The target is dynein light chain Tctex-type 5-B-like, from Schistocerca.

Target sequence: MSTYQLAPRRPFNIELVIKILHEVMETHLSTVKYEPAACPQLCAHITRNVREKVKAMNFDRYKIVVTCSIFQKENQGLHVGLRCLWDPQHDNYVSESYETTQFIALTCVYGIYHD

Starting minibinder sequence: ENLDDIDFDELDADLIIITERTDKNGNKATFVTLLNGNKLTLPVFYKGVKKIESEGKEVPSDDPDEVVQEIIATFTTDAGLTYTSVVLADVDAQ

Here is the predicted structure of the unmutated complex.
Amino acid sequence: MSTYQLAPRRPFNIELVIKILHEVMETHLSTVKYEPAACPQLCAHITRNVREKVKAMNFDRYKIVVTCSIFQKENQGLHVGLRCLWDPQHDNYVSESYETTQFIALTCVYGIYHD
Amino acid sequence: ENLDDIDFDELDADLIIITERTDKNGNKATFVTLLNGNKLTLPVFYKGVKKIESEGKEVPSDDPDEVVQEIIATFTTDAGLTYTSVVLADVDAQ
Repeated sequence: MSTYQLAPRRPFNIELVIKILHEVMETHLSTVKYEPAACPQLCAHITRNVREKVKAMNFDRYKIVVTCSIFQKENQGLHVGLRCLWDPQHDNYVSESYETTQFIALTCVYGIYHD
Repeated sequence: ENLDDIDFDELDADLIIITERTDKNGNKATFVTLLNGNKLTLPVFYKGVKKIESEGKEVPSDDPDEVVQEIIATFTTDAGLTYTSVVLADVDAQ
């Protein structure tokens, strides 16, 4: 007996991904002092942890891309904007920021639907 | 300005990520990362950035059928601020 599916059984769930982003960012960032030399590893840990948790949700037929950026704050105002240029009819993304007095972190998850 | 010079129709990419930052003095730093099916490209910078250090690699995965790539980049703006960005992506095997 075979089954045929026209749409994904587990579509990209924005609410679940928001919770993952918030949880992971709080866990890794809540006690962190800004150290420029440590930021590459910190971002890498965040992206890997987020990707692992998102993949565990088993969103059907999605490639997952995770980005994490940490921006230094030093006596100057800083505005950070994110723009993504892709096919908005088929792809989804979620972003969350985490701000302290020393830095702004921005983590994004992109779901690229295929087939 | 610099983003206006890019012909996005000529870029053959599945995902284009543009990050733009503006400080109080109006200085902008712009970063573009491309994903094309089976490859992430290193960030391309247009304005406001003095120095870029970046590295790309494949990342181990529990699923042997997955290919995962990581780009880690550190930037220094004209204003002397340092930023870090990491992209971790599922890519097509080939």

All structures and binding effects described here are computed predictions, not measurements.

## Variant 1: D14F

What does D14F, in the binder's first strand, do?

Prediction: It ranks level with the starting design, which remains the current lead. Asp14 only grazes the target's Lys63 and Trp86, whereas Phe14 rests against target Ile112 and forms a backbone hydrogen bond with target Leu85. These added contacts bring no evident advantage.

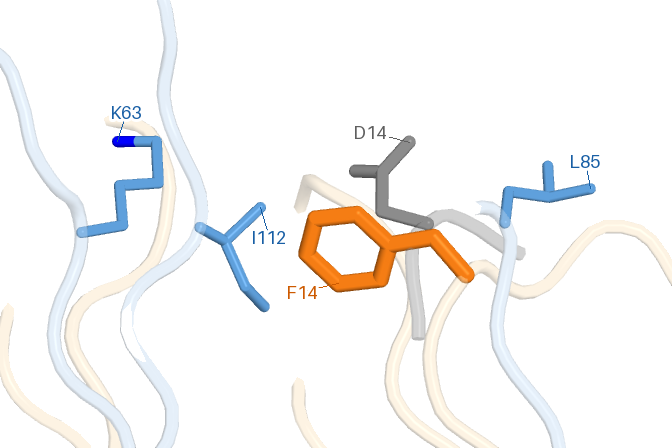
D14F beside target Lys63, Leu85 and Ile112, with the old side chain gray, the new one orange and target residues blue. Here and below, any dashes link polar atoms that lie close in one sampled model; some don't hold up in repeat predictions, and the text doesn't count them.

## Variant 2: E20Q

Does neutralizing a first-strand charge with E20Q matter?

Prediction: The rank hardly moves, and Glu20 stays. Glutamine gives up the salt bridge to target Arg83, and the backbone hydrogen bond moves from target Gly81 to His79. That charge pair appears dispensable.

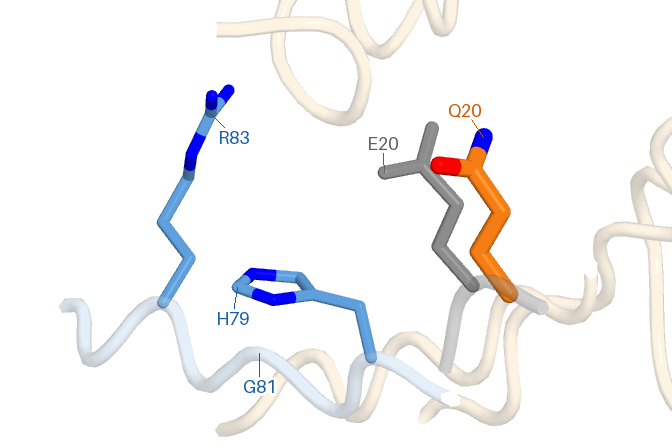
E20Q with target His79, Gly81 and Arg83.

## Variant 3: V68A

How does V68A, which shortens a side chain in the fifth strand, fare?

Prediction: It roughly ties with the current lead and is not kept. Alanine still reaches Arg51 on the target's helix, as valine does. Binder Glu66 loses its salt bridge to that arginine, at no apparent cost.

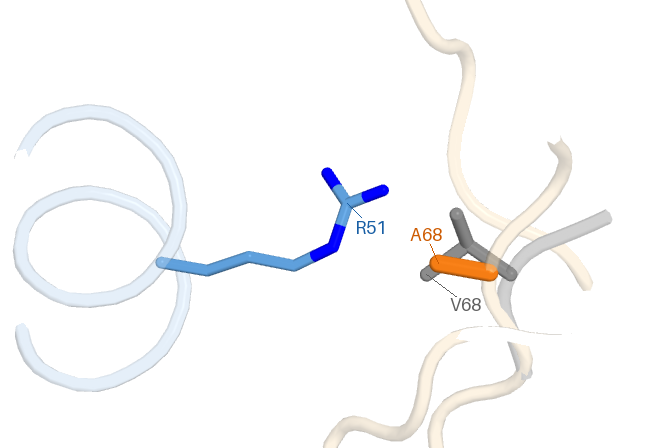
V68A with target Arg51.

## Variant 4: L35N

What follows when L35N puts a polar amide in the second strand?

Prediction: The variant ranks about the same, so Leu35 stays. Leucine brushes target Val65 and Ile112, while asparagine makes no lasting contact. The binder shifts: its Leu15 leaves target Val65, and its Leu15 and Ile17 both leave target Tyr110. Binder Leu40 now meets that tyrosine and binder Leu81 meets target Gln76, which may compensate.

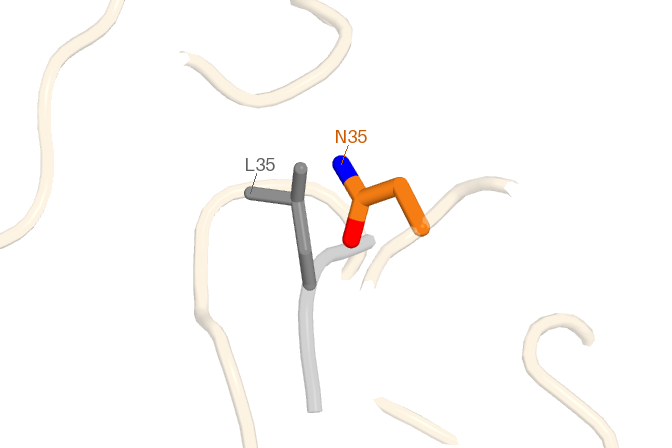
L35N, with the old binder overlaid on the new pose and no target residue near enough to draw.

## Variant 5: G37L and L81N

How do G37L in a loop and L81N in the sixth strand do together?

Prediction: They come out about even with the current lead, and neither is kept. Leu37 lies against target Lys63 and Ile112, where glycine only skims the lysine. Asn81 gives up leucine's contact with target Glu74 and just reaches target Gln76, while binder Thr82 loses a hydrogen bond to target Tyr34. Gains and losses may cancel.

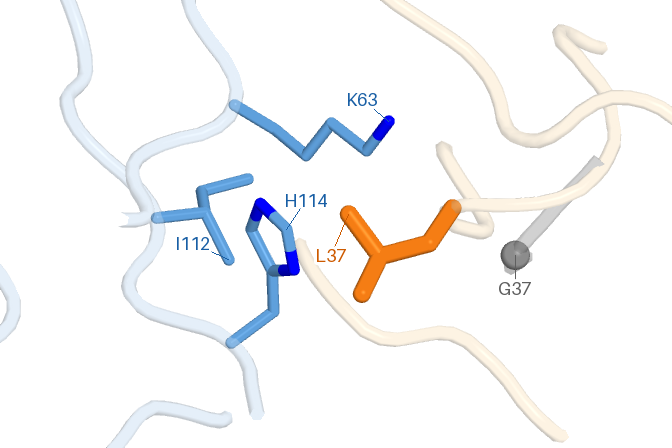
G37L with target Lys63, Ile112 and His114.

## Variant 6: T22I

Does T22I, a more hydrophobic residue in the first strand, change the ranking?

Prediction: It makes little difference, and Thr22 stays. The backbone hydrogen bond switches from target His79 to Gly77. Both residues engage through the main chain, which may explain the indifference to the side chain.

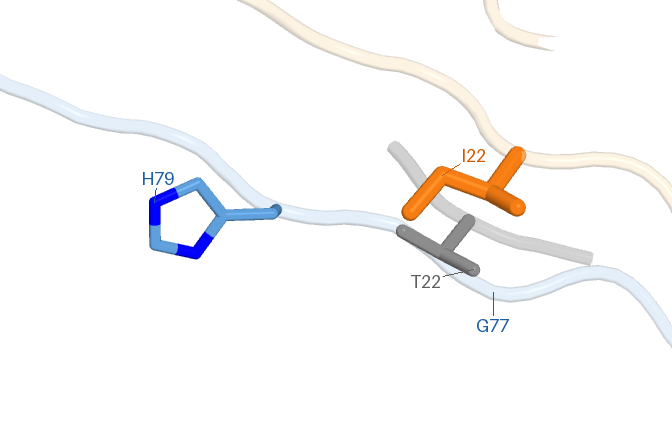
T22I with target Gly77 and His79.

## Variant 7: T19I and T82I

What happens with T19I in the first strand and T82I in the sixth?

Prediction: The pair ranks higher and becomes the current lead. Ile19 keeps threonine's contact with target Phe71. Ile82 loses the hydrogen bonds to target Tyr34 and the side-chain bond to target Gln72, but holds Gln72 through its backbone and settles against target Pro36. More nonpolar surface plausibly suits the phenylalanine and proline rings, though this variant cannot separate the two substitutions.

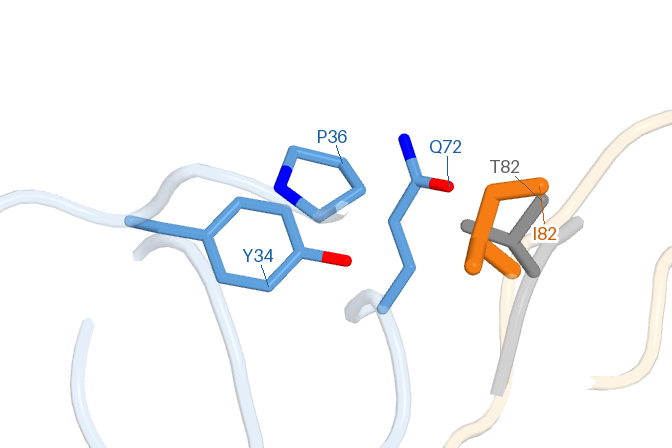
T82I with target Tyr34, Pro36 and Gln72.

## Variant 8: I82Y and D92Y

How do two tyrosines fare, I82Y in the sixth strand and D92Y in the C-terminal loop?

Prediction: The variant comes out behind and is dropped. Tyr82 retains isoleucine's contacts and also leans on target Gln72. Tyr92 still touches target Lys63 but cannot form aspartate's salt bridge. Either the lost charge pair or the added bulk could be responsible.

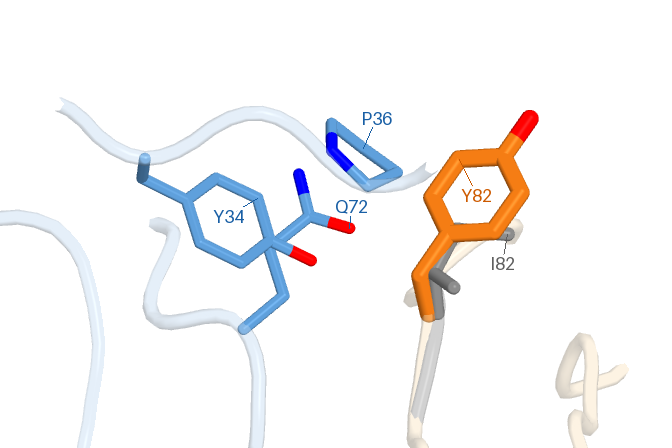
I82Y with target Tyr34, Pro36 and Gln72.

## Variant 9: E20R and L88Y

What comes of reversing a first-strand charge with E20R while enlarging a sixth-strand residue with L88Y?

Prediction: The design ranks lower, and neither substitution is kept. Arg20 forms a backbone hydrogen bond with target His79, which Glu20 only grazes in the current lead. Tyr88 keeps leucine's contacts with target Thr47, Arg48 and Arg51 and its backbone bond to target Val66. The contacts do not explain the drop; repulsion from target Arg83 and crowding against the helix are possibilities.

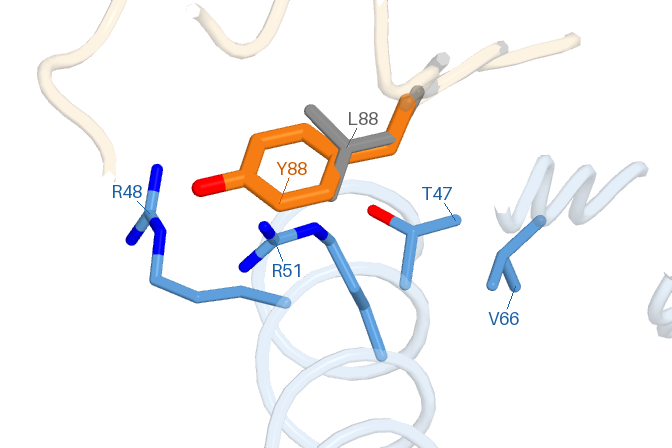
L88Y with target Thr47, Arg48, Arg51 and Val66.

## Variant 10: R21A

What is the effect of trimming a long, charged first-strand side chain with R21A?

Prediction: It comes out far ahead and becomes the current lead. Arg21 lies against target Phe71, whereas alanine only lightly meets target Phe71, Leu78, His79 and Val80. Binder Lys24 gains a backbone hydrogen bond to target Gly77. A likely reading is that a bulky charge suits this largely nonpolar patch poorly, and removing it lets the backbones pair further.

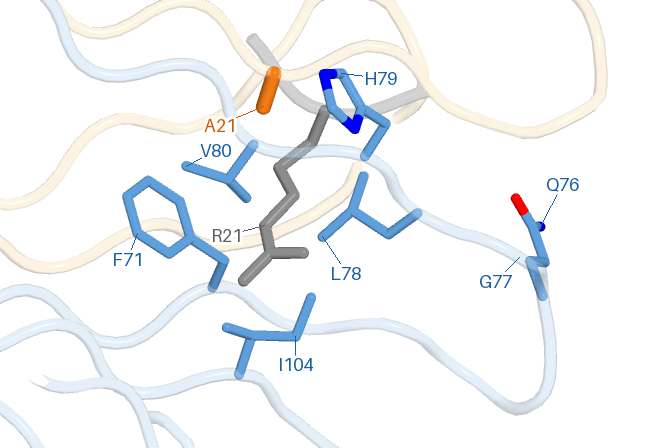
R21A with target Phe71, Gly77, Leu78, His79 and Val80 among the residues drawn.

## Variant 11: F31N

How does the design respond to F31N, an amide in place of a second-strand ring?

Prediction: It ranks lower, so Phe31 stays. Phenylalanine sits against target Phe71, while asparagine has no persistent target contact. Binder Ala21 now meets that ring more fully, but apparently cannot replace an aromatic partner.

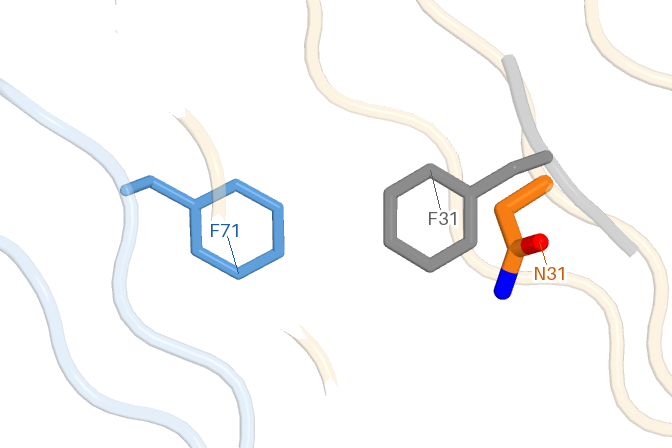
F31N with target Phe71.

## Variant 12: V86M and L88F

What do two larger sixth-strand side chains, V86M and L88F, do?

Prediction: This variant falls far behind and is discarded. Val86 contacts the target helix at Cys43, Ala44 and Thr47, and Leu88 at Thr47, Arg48 and Arg51. Their replacements meet a target strand instead, Met86 at Thr67 and Phe88 at Lys63 and Val65. The backbone bonds to target Cys68 and Val66 vanish, as do contacts made by binder Phe31, Leu81 and Ile82. Together, the larger residues seem to push the binder's strand out of register.

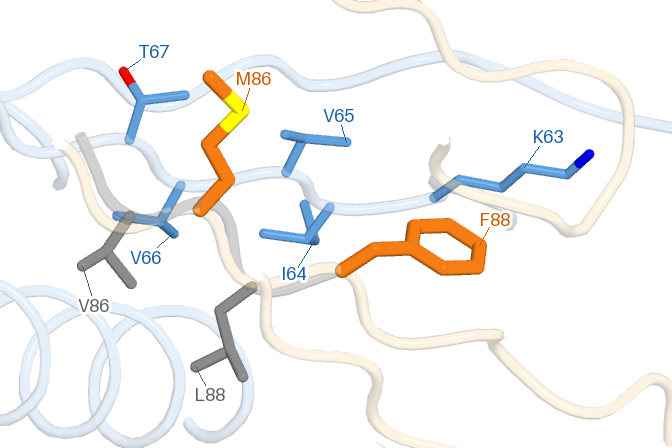
V86M and L88F with target Lys63 through Thr67, the old binder overlaid on the new pose.

## Variant 13: P43N

Does P43N, in the third strand, make a difference?

Prediction: It ranks higher and is carried forward as the current lead. Neither residue makes sustained contact with the target. Elsewhere, binder Ile19 reaches target Leu106 and binder Ala21 meets target Phe71, although binder Thr84 leaves target Cys43. Binder Lys57 also no longer sits near the like-charged target Arg48. Proline lacks a backbone hydrogen-bond donor, so replacing it may help indirectly by letting the binder's sheet settle.

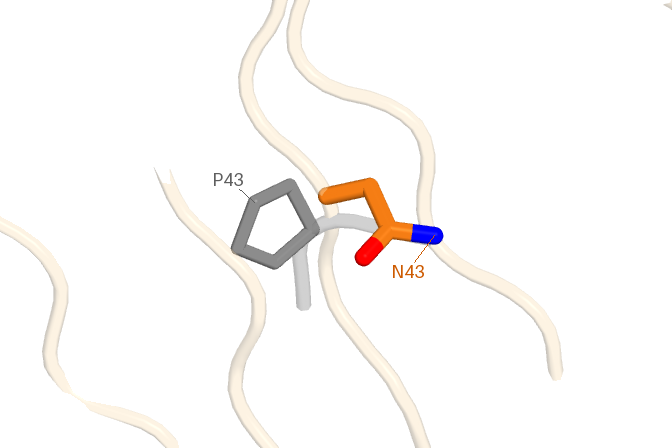
P43N, with no target residue near enough to draw.

## Variant 14: I82T

What happens when I82T restores the original sixth-strand threonine?

Prediction: The rank is essentially unchanged, and Ile82 stays. Threonine now keeps the same contact with target Pro36 and backbone bonding to target Gln72. This hints that T19I mattered more in variant 7, although the surrounding design has since changed.

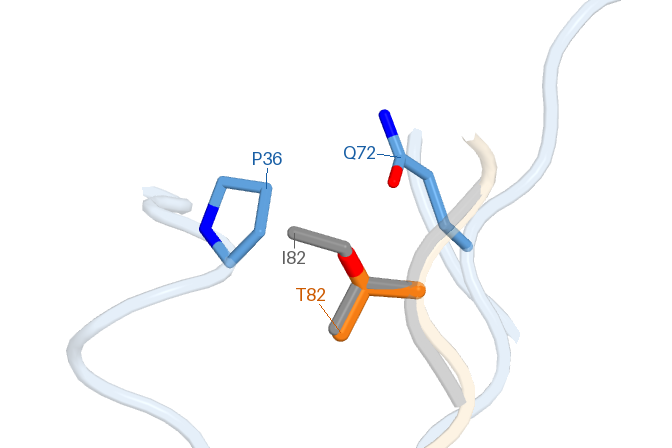
I82T with target Pro36 and Gln72.

## Variant 15: I82T and V86T

How does I82T fare alongside V86T in the same strand?

Prediction: The pair finishes about level with the current lead and is not adopted. Thr82 again preserves isoleucine's contacts. Thr86 loses valine's contact with target Ala44 but keeps target Cys43 and Thr47 and the backbone bond to target Cys68. Threonine is branched like valine, suggesting that shape matters more here than strict hydrophobicity.

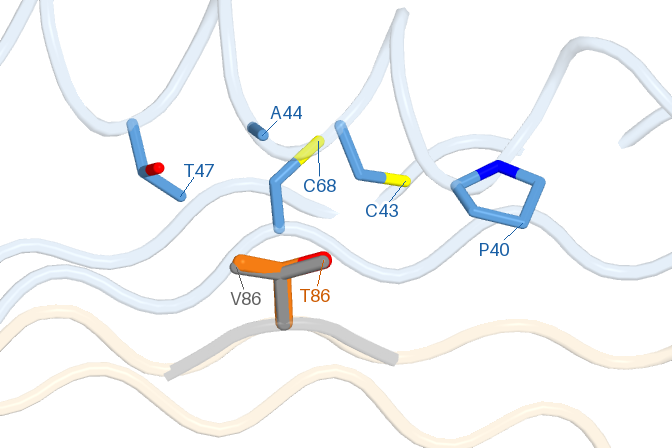
V86T with target Pro40, Cys43, Ala44, Thr47 and Cys68.

## Variant 16: L81D

What does a negative charge in the sixth strand, L81D, do?

Prediction: It ranks neither clearly higher nor lower, so Leu81 stays. Leucine contacts target Gln72 and Glu74, and aspartate keeps only Gln72. As in variant 5, the contact with target Glu74 seems to contribute little.

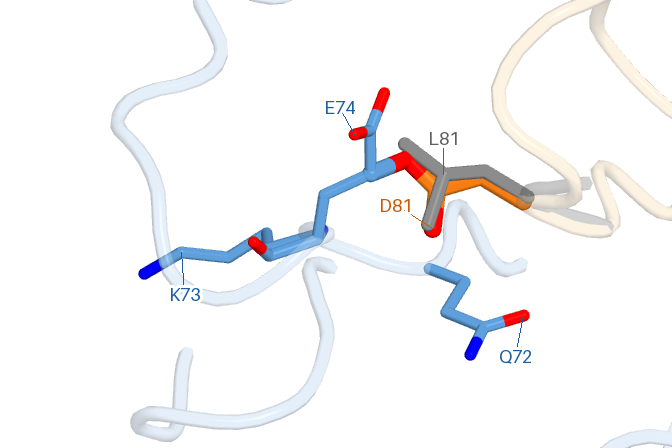
L81D with target Gln72, Lys73 and Glu74.

## Variant 17: D92E

Does lengthening an acidic loop residue with D92E matter?

Prediction: The result is a near tie, and Asp92 stays. Both acids form a salt bridge with target Lys63, so the loop appears to accommodate either length. Binder Thr84 regains contact with target Cys43 without evident benefit.

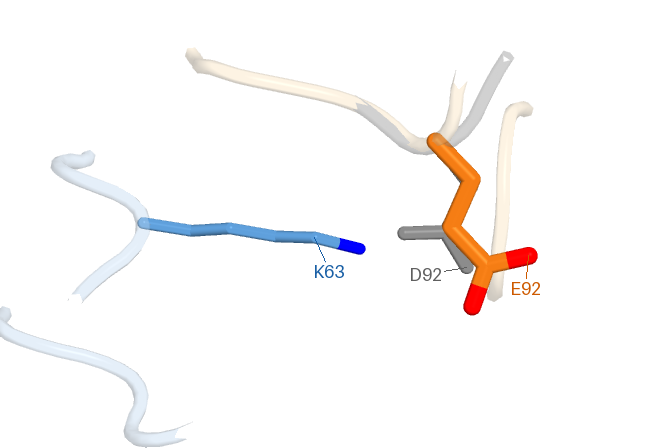
D92E with target Lys63.

## What the predictions favor

The best design is variant 13, which carries T19I, R21A, P43N and T82I. It ranks far higher than the start, and its interface is predicted with confidence.

Final sequence: ENLDDIDFDELDADLIIIIEATDKNGNKATFVTLLNGNKLTLNVFYKGVKKIESEGKEVPSDDPDEVVQEIIATFTTDAGLIYTSVVLADVDAQ

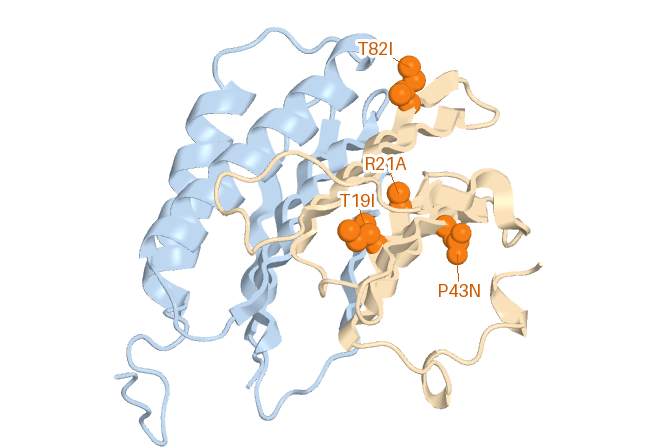
The final complex, with the target pale blue, the binder pale orange and side chains that differ from the start as orange spheres.

The predictions favor a binder that pairs backbones with the target along two strands. Its first strand and adjoining loop follow target Gly77 to Leu85, and its sixth strand follows target Ile64 to Gln72.

Around target Phe71, the preference is for nonpolar binder residues: a small one at 21, an aromatic ring at 31 and probably isoleucine at 19, with Tyr83 alongside. Binder Leu15 and Ile17 cover target Tyr110. Against the target helix, the favored residues are valine or threonine at binder position 86 and leucine at 88. Binder Glu66 and Asp90 pair with target Arg51 and Lys55, and either acid at binder position 92 pairs with target Lys63. Binder positions 14, 22, 35, 68 and 81 tolerate the substitutions tried.

In the binder, the predictions argue against arginine at 21, a small polar residue at 31 and proline at 43. They also disfavor the pairs I82Y with D92Y and E20R with L88Y, and above all enlarging positions 86 and 88 together.